Scientist: How does our starting nanobody sit on its target, a glutaredoxin from an unclassified Caudoviricetes phage?

Target: MIKTFYTVYTTSAFECPYCKIALDLLRVYGVDFIVKDINIDAGAREEFLAAGHTKVPQCYREDVLIGGSDKLKEHLRMTLVGAQNEAEIERKTKF

Starting design: QVQLQESGGGLVQPGGSLRLSCAASGTTIRYNAMGWYRQAPGKERELVASISNGGRTKYAESVEGRFTISRDNVKNTLYLQMNSLKPEDTAMYYCRDEYYGSWGQGTQVTVSS

Folding the sequences together gives this model.
Amino acid sequence: MIKTFYTVYTTSAFECPYCKIALDLLRVYGVDFIVKDINIDAGAREEFLAAGHTKVPQCYREDVLIGGSDKLKEHLRMTLVGAQNEAEIERKTKF
Amino acid sequence: QVQLQESGGGLVQPGGSLRLSCAASGTTIRYNAMGWYRQAPGKERELVASISNGGRTKYAESVEGRFTISRDNVKNTLYLQMNSLKPEDTAMYYCRDEYYGSWGQGTQVTVSS
Repeated sequence: MIKTFYTVYTTSAFECPYCKIALDLLRVYGVDFIVKDINIDAGAREEFLAAGHTKVPQCYREDVLIGGSDKLKEHLRMTLVGAQNEAEIERKTKF
Repeated sequence: QVQLQESGGGLVQPGGSLRLSCAASGTTIRYNAMGWYRQAPGKERELVASISNGGRTKYAESVEGRFTISRDNVKNTLYLQMNSLKPEDTAMYYCRDEYYGSWGQGTQVTVSS
């Protein structure tokens, strides 16, 4: 089985509703993830800026950019839906 | 309400060891990424170690091989085992629940001869 690891760049500098959505999606789908807060982690901030990002969240699967929370939602639905019906996934991810 | 309480800090000689604990309430840490951070006087707070919800760990380069993050989901407690301590490790250490963004109040670690 393929082990998939996700990284989410977030910030604590202000309220970030889309960051919460991204984290909720990762928890609901039960995937493995870490969080990099660019406000308090200088290494994460350098990575974020070097990648050319200007908005949070930014989500990665391994080293491959997915994008923000909308892109993450579509990615998880497409990647993990193969054995699940859409109604069940829609209920788990509604907001 | 999420509450995080660190303990286990203190004064230790170079080369010594300490084990930090972070007892959590108001959240079940098994579902969240968790981290240990530190802040030395005059410096920004920095990530020391993180553990994913699935148990994968990551360490700052300066502590790798010396520190071990772990958690006990039954006790709802996060740990940081710190071995081979150096004066550069002197800092206030904080645990963080990365899902809620909650911090503990910190526990002081001082490494001095």

Colleague: It has no reliable placement. Every structure and outcome here is a computed view of the interface, not a laboratory measurement. Numbering runs sequentially along each chain, without an antibody scheme.

Scientist: Each trial mutates the incumbent, our best design so far. Do N32S in CDR1 and S52N and G54N in CDR2 help or hurt?

Colleague: They hurt predicted binding. Neither version settles on the target, so contacts can't explain why.

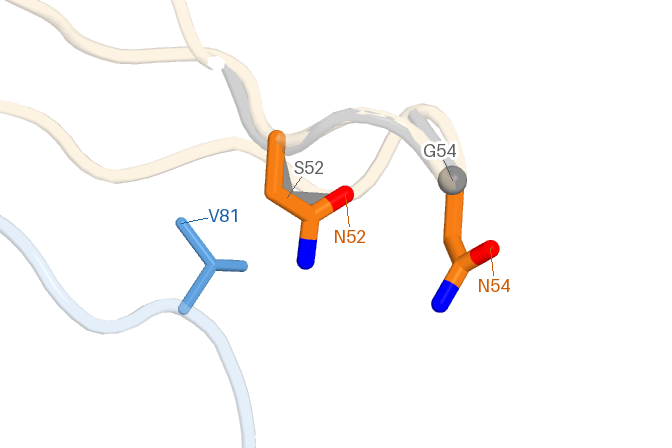
S52N and G54N near target V81, with the old binder overlaid on the new pose; old side chains are gray, new ones orange and target residues blue. Each close-up shows one of several predicted models, with close polar atoms joined by dashes; the text counts only contacts that most of the models share.

Scientist: Suppose I say I29W and N32L, in CDR1, would impair recognition. True?

Colleague: True, as predicted. Both add hydrophobic bulk, but there is still no defined interface to interpret.

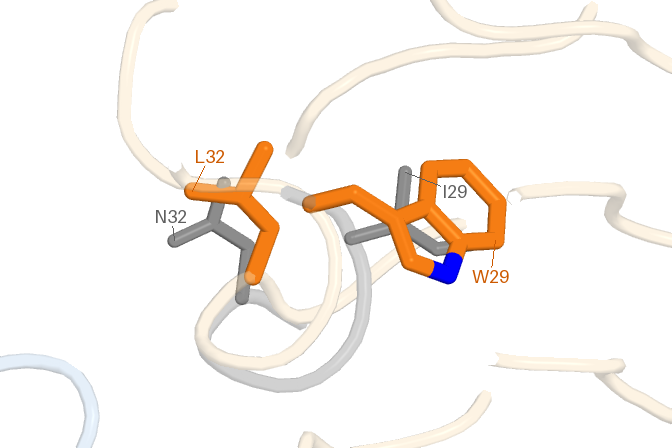
N32L and I29W, with no target residue close enough to draw.

Scientist: Is N32L with Y99V, in CDR3, favourable or unfavourable?

Colleague: Favourable, by prediction, and this becomes the incumbent. A pose emerges: binder V99 rests against target F33, a good hydrophobic partner, while binder L32 grazes target R27. Leucine also featured in the previous loss, so valine may matter more, but neither is tested alone.

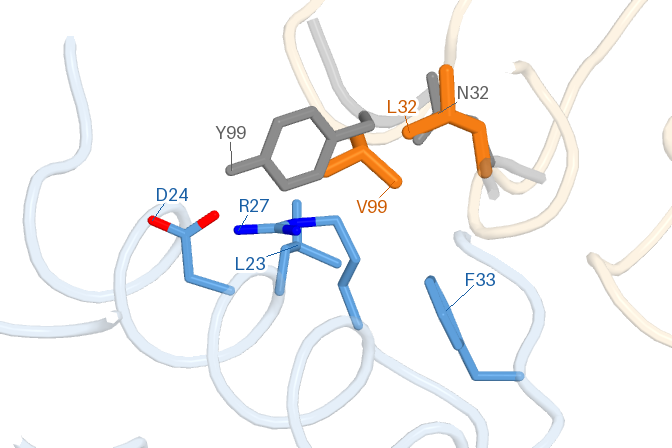
Y99V and N32L beside target L23, D24, R27 and F33.

Scientist: Do G54L and G55D, in CDR2, give a tighter or looser binder?

Colleague: Much looser, in the prediction. Binder G54's backbone hydrogen-bonds to target D32, which binder G55 brushes; the variant has no dependable pose. Leucine may crowd this spot, and aspartate may repel the target's acid.

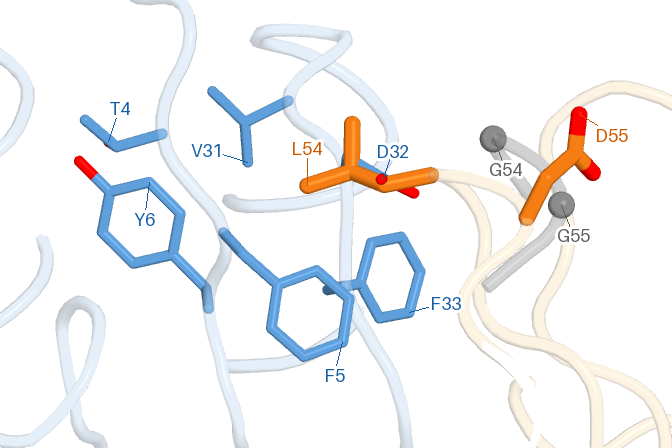
G54L and G55D overlaid on the earlier pose, near target F5, V31, D32 and F33.

Scientist: Is the S52R, N53S, Y100F variant a poorer binder?

Colleague: Yes, it is expected to be far poorer, with its placement lost. Binder S52 nestles against target F5, F33 and I34 and hydrogen-bonds to D32. Binder N53 bonds to the backbone of target V31 and F33, and binder Y100 to target D24 and R27. Arginine may not fit, serine may not reach, and phenylalanine lacks the hydroxyl.

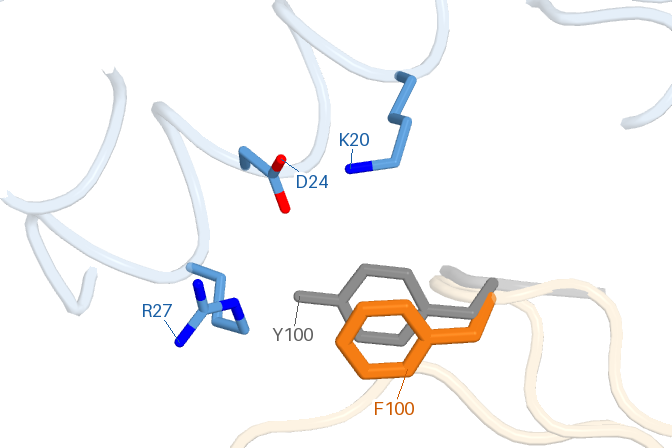
Y100F overlaid on the earlier pose, near target K20, D24 and R27.

Scientist: Do G54N, R56L and E98M help or hurt?

Colleague: They badly hurt modelled binding, and the pose dissolves. Binder R56 lies against target F5 and forms a salt bridge with D32, which leucine cannot do. Binder G54's bond to that aspartate and binder E98's contact with target V35 are also at stake.

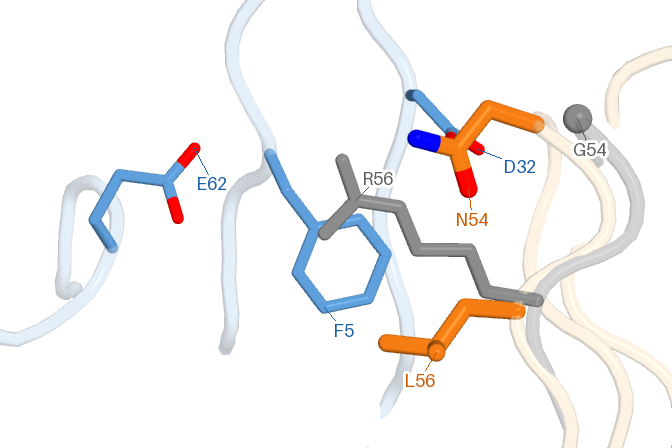
R56L and G54N overlaid on the earlier pose, near target F5, D32 and E62.

Scientist: I51F and N53V, in CDR2, would impair recognition. True?

Colleague: True; predicted recognition falls and the placement becomes uncertain. Binder I51 only skims target I34, so the likelier cost is that valine cannot make asparagine's side-chain hydrogen bonds to the target backbone.

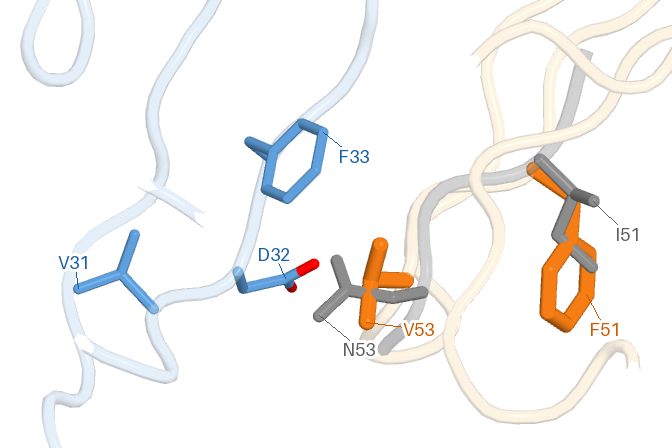
N53V and I51F beside target V31, D32 and F33.

Scientist: Are S50G, S52K and R56K favourable or unfavourable?

Colleague: Strongly unfavourable, as computed, with no settled pose. Glycine removes the side chain by which binder S50 touches target I34, and lysine may overfill binder S52's niche. R56K keeps the charge, but its effect can't be separated.

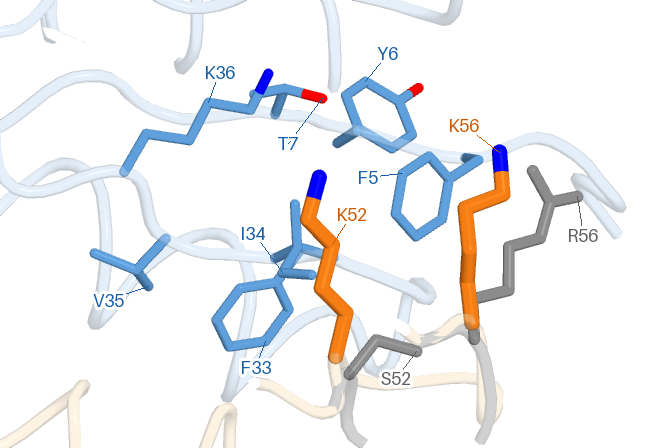
S52K and R56K overlaid on the earlier pose, near target F5, F33, I34 and K36.

Scientist: Tighter or looser with A33S, in CDR1, and S50F?

Colleague: The prediction is far looser. Binder A33 and S50 sit against target F33 and I34 respectively, and the variant finds no firm position. A phenyl ring may be too large there, though either mutation could be responsible.

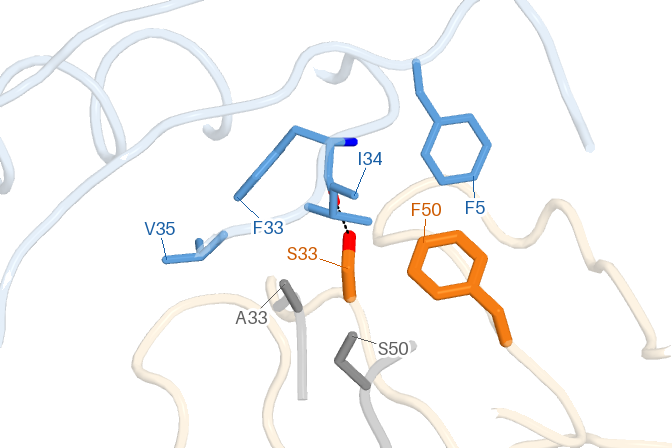
A33S and S50F beside target F5, F33, I34 and V35.

Scientist: Do S52M and R96H make a poorer binder?

Colleague: Yes, a much poorer one by prediction, without a clear pose. Methionine lacks the hydroxyl that binder S52 offers target D32. Histidine, short and mostly neutral, probably cannot replace binder R96's salt bridge with target D37.

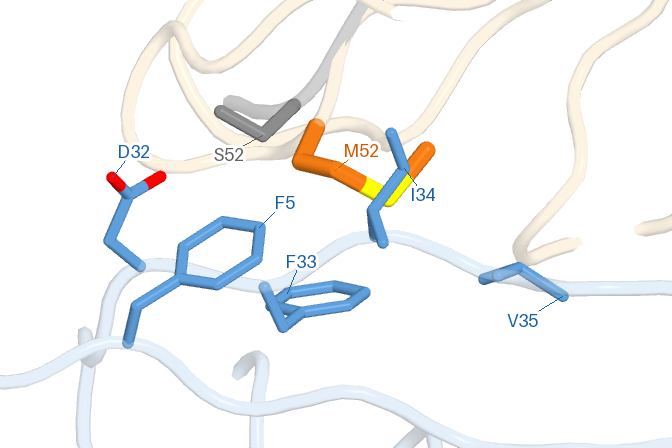
S52M overlaid on the earlier pose, near target F5, D32, F33 and I34.

Scientist: Do N53K and G54R help or hurt?

Colleague: They are predicted to hurt greatly, leaving the binder unplaced. Positive charge near target D32 sounds attractive, but the existing hydrogen bonds, from binder N53 to the target backbone and binder G54 to D32, probably need a close fit.

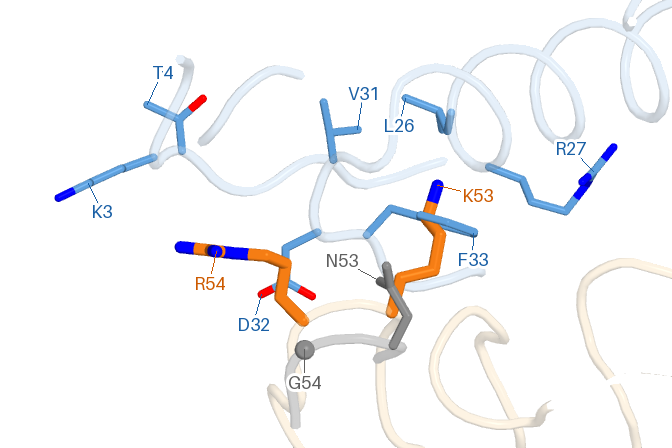
N53K and G54R overlaid on the earlier pose, near target R27, V31, D32 and F33.

Scientist: A33S with K58N, in CDR2, would impair recognition. True?

Colleague: Not true; predicted recognition improves greatly, giving a new incumbent. Where alanine touched target F33, binder S33 lies against target V35 and hydrogen-bonds to its backbone. Binder K58 pressed on target I34 and the like-charged K36; asparagine only skims these and D41, plausibly relieving repulsion. Binder Y100 loses its bond to target D24. Either mutation may drive the gain, but S50F now looks the likelier culprit earlier.

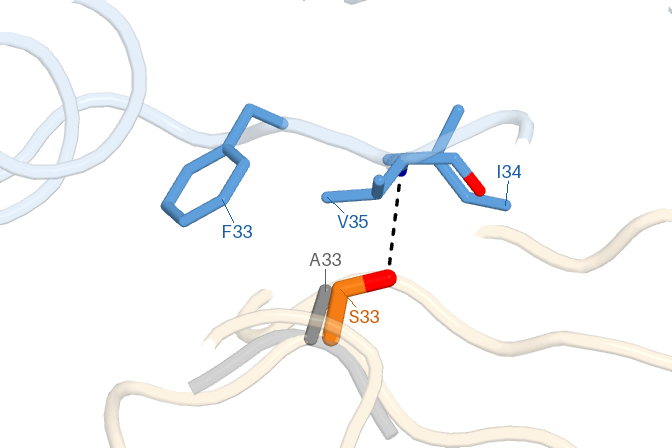
A33S beside target F33, I34 and V35.

Scientist: Are S33Q and R56N favourable or unfavourable?

Colleague: Very unfavourable in the model, and the pose is lost. Glutamine may be too long for binder S33's bond to target V35. Asparagine cannot keep binder R56's salt bridge, which in this incumbent is with target E62.

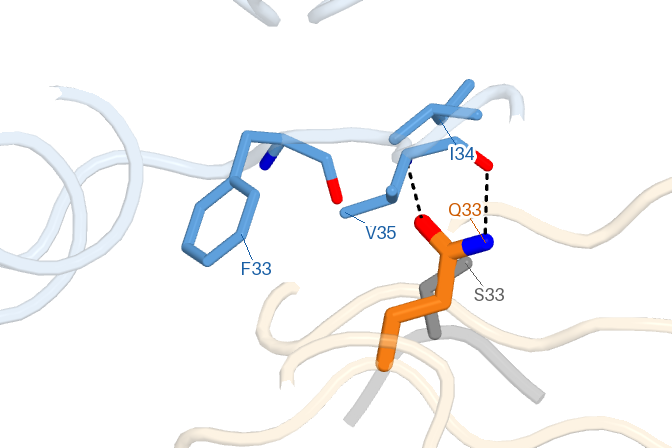
S33Q beside target F33, I34 and V35.

Scientist: Tighter or looser with R56G and E98A?

Colleague: Expect much looser, with no reliable placement. Trimming these side chains removes the means to reach target F5 and E62 from binder position 56, and probably target V35 from 98.

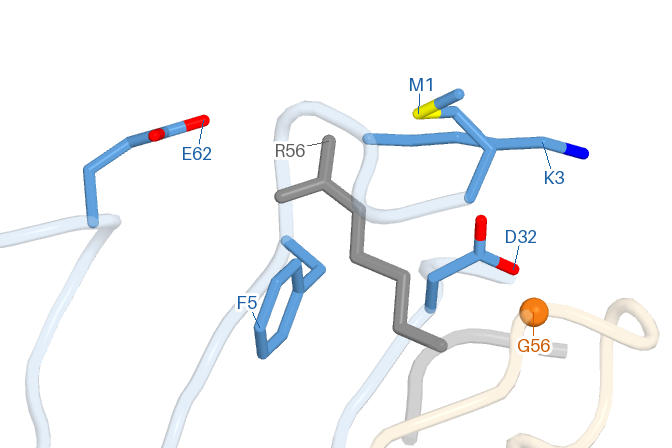
R56G near target K3, F5, D32 and E62.

Scientist: Is the N53V, R96W, E98F variant poorer?

Colleague: Yes, far poorer as modelled, and it doesn't settle. Binder N53's hydrogen bonds go, as does binder R96's pairing with target D37. R96 and E98 also touch target I40 and V35 respectively, but aromatic replacements apparently can't compensate.

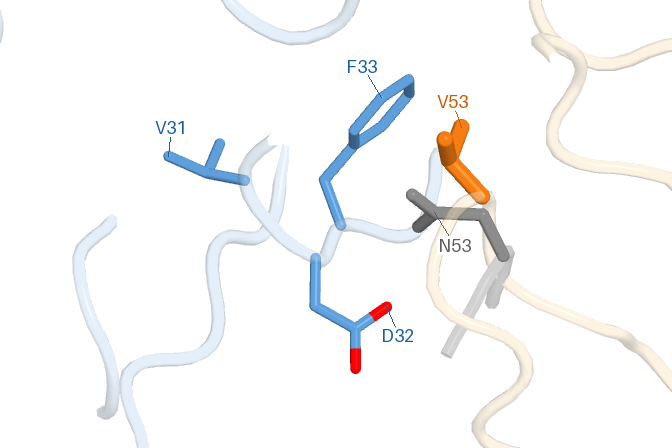
N53V beside target V31, D32 and F33.

Scientist: Do T28I, S33A and V99Y help or hurt?

Colleague: They sharply hurt predicted binding, and the pose fades. Binder T28 has no lasting contact, so the two reversions are the main suspects. Alanine lacks the hydroxyl for target V35's backbone, and tyrosine may be too bulky where binder V99 meets target L23 and F33.

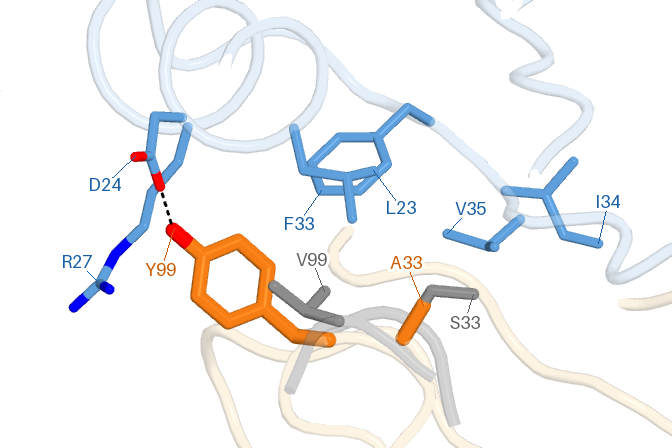
V99Y and S33A beside target L23, R27, F33 and V35.

Scientist: T28I and Y31M, in CDR1, would impair recognition. True?

Colleague: True, according to the prediction, though the pose survives. Binder position 28 still has no steady partner, and methionine grazes target R27 and F33 as tyrosine did. The contacts don't explain the decline.

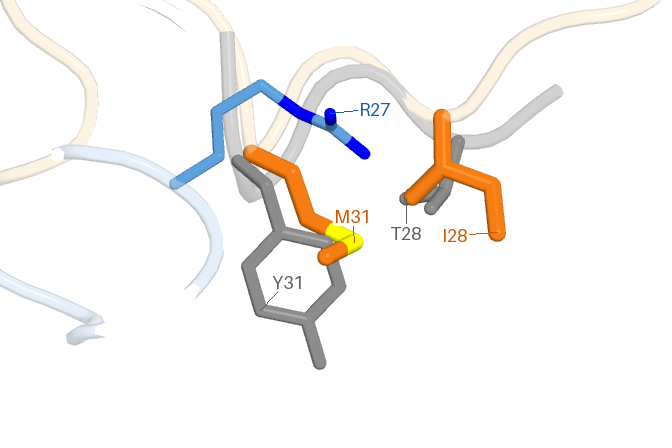
Y31M and T28I with target R27.

Scientist: Are S33D and G54S favourable or unfavourable?

Colleague: Computed to be highly unfavourable, with the placement gone. Aspartate cannot normally donate a hydrogen bond as binder S33 may to target V35's backbone. Even serine may disturb binder G54's approach to target D32.

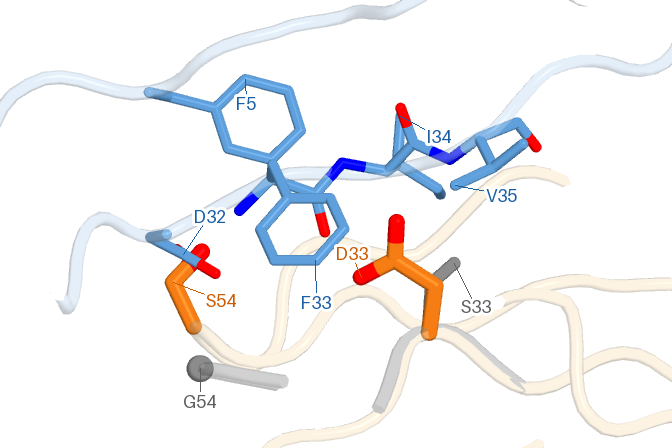
S33D and G54S overlaid on the earlier pose, near target D32, F33, I34 and V35.

Scientist: Tighter or looser with Y31M plus E98D and G101N, in CDR3?

Colleague: Much tighter, by prediction, so it becomes the incumbent. Binder M31 rests on target R27 and G30, where tyrosine made only glancing contacts. Binder D98 keeps the contact with target V35, and position 101 still has no steady partner. Binder L47 gains a backbone-to-backbone hydrogen bond with target I40, which binder R96 no longer leans on. The binder may have reseated slightly; since Y31M also appeared in a loss, no single mutation earns the credit.

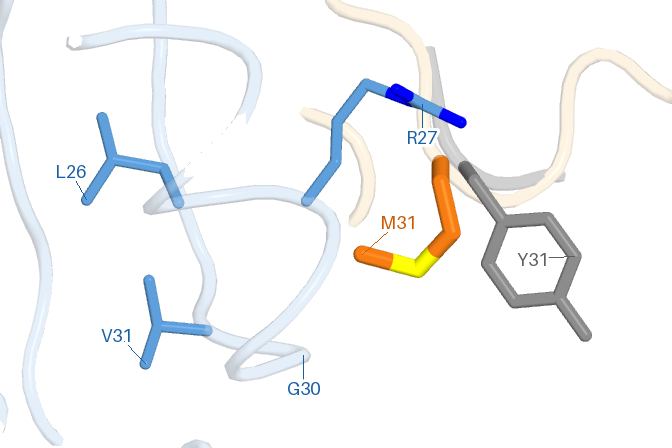
Y31M beside target L26, R27, G30 and V31.

Scientist: Which design is best overall?

Colleague: This one, carrying Y31M, N32L, A33S, K58N, E98D, Y99V and G101N. Its interface is confidently modelled, and predicted binding far exceeds the start's.

Final design: QVQLQESGGGLVQPGGSLRLSCAASGTTIRMLSMGWYRQAPGKERELVASISNGGRTNYAESVEGRFTISRDNVKNTLYLQMNSLKPEDTAMYYCRDDVYNSWGQGTQVTVSS

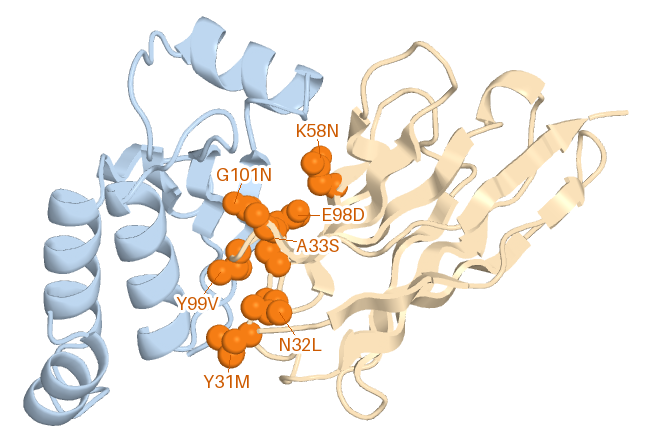
The final complex, with the target pale blue, the binder pale orange and side chains that differ from the start as orange spheres.

Scientist: What does this target want from a binder?

Colleague: The predictions favour small, polar residues along the target's D32 to V35 stretch: binder serines at 33, 50 and 52, asparagine at 53 and glycine at 54, combining close fit with hydrogen bonds. On either side, binder R56 and R96 pair with target E62 and D37.

They also favour compact valine at binder 99 against target L23 and F33, binder M31 and Y100 against target R27, and binder D98 against target V35. Framework residues Y37, L47 and W103 engage target I40.

Variants fare poorly when they add bulk at binder 33, 50, 52 or 54, replace N53, or give up either arginine, and positive charge facing target K36 looks best avoided. Because the mutations always come in groups, these preferences remain inferences.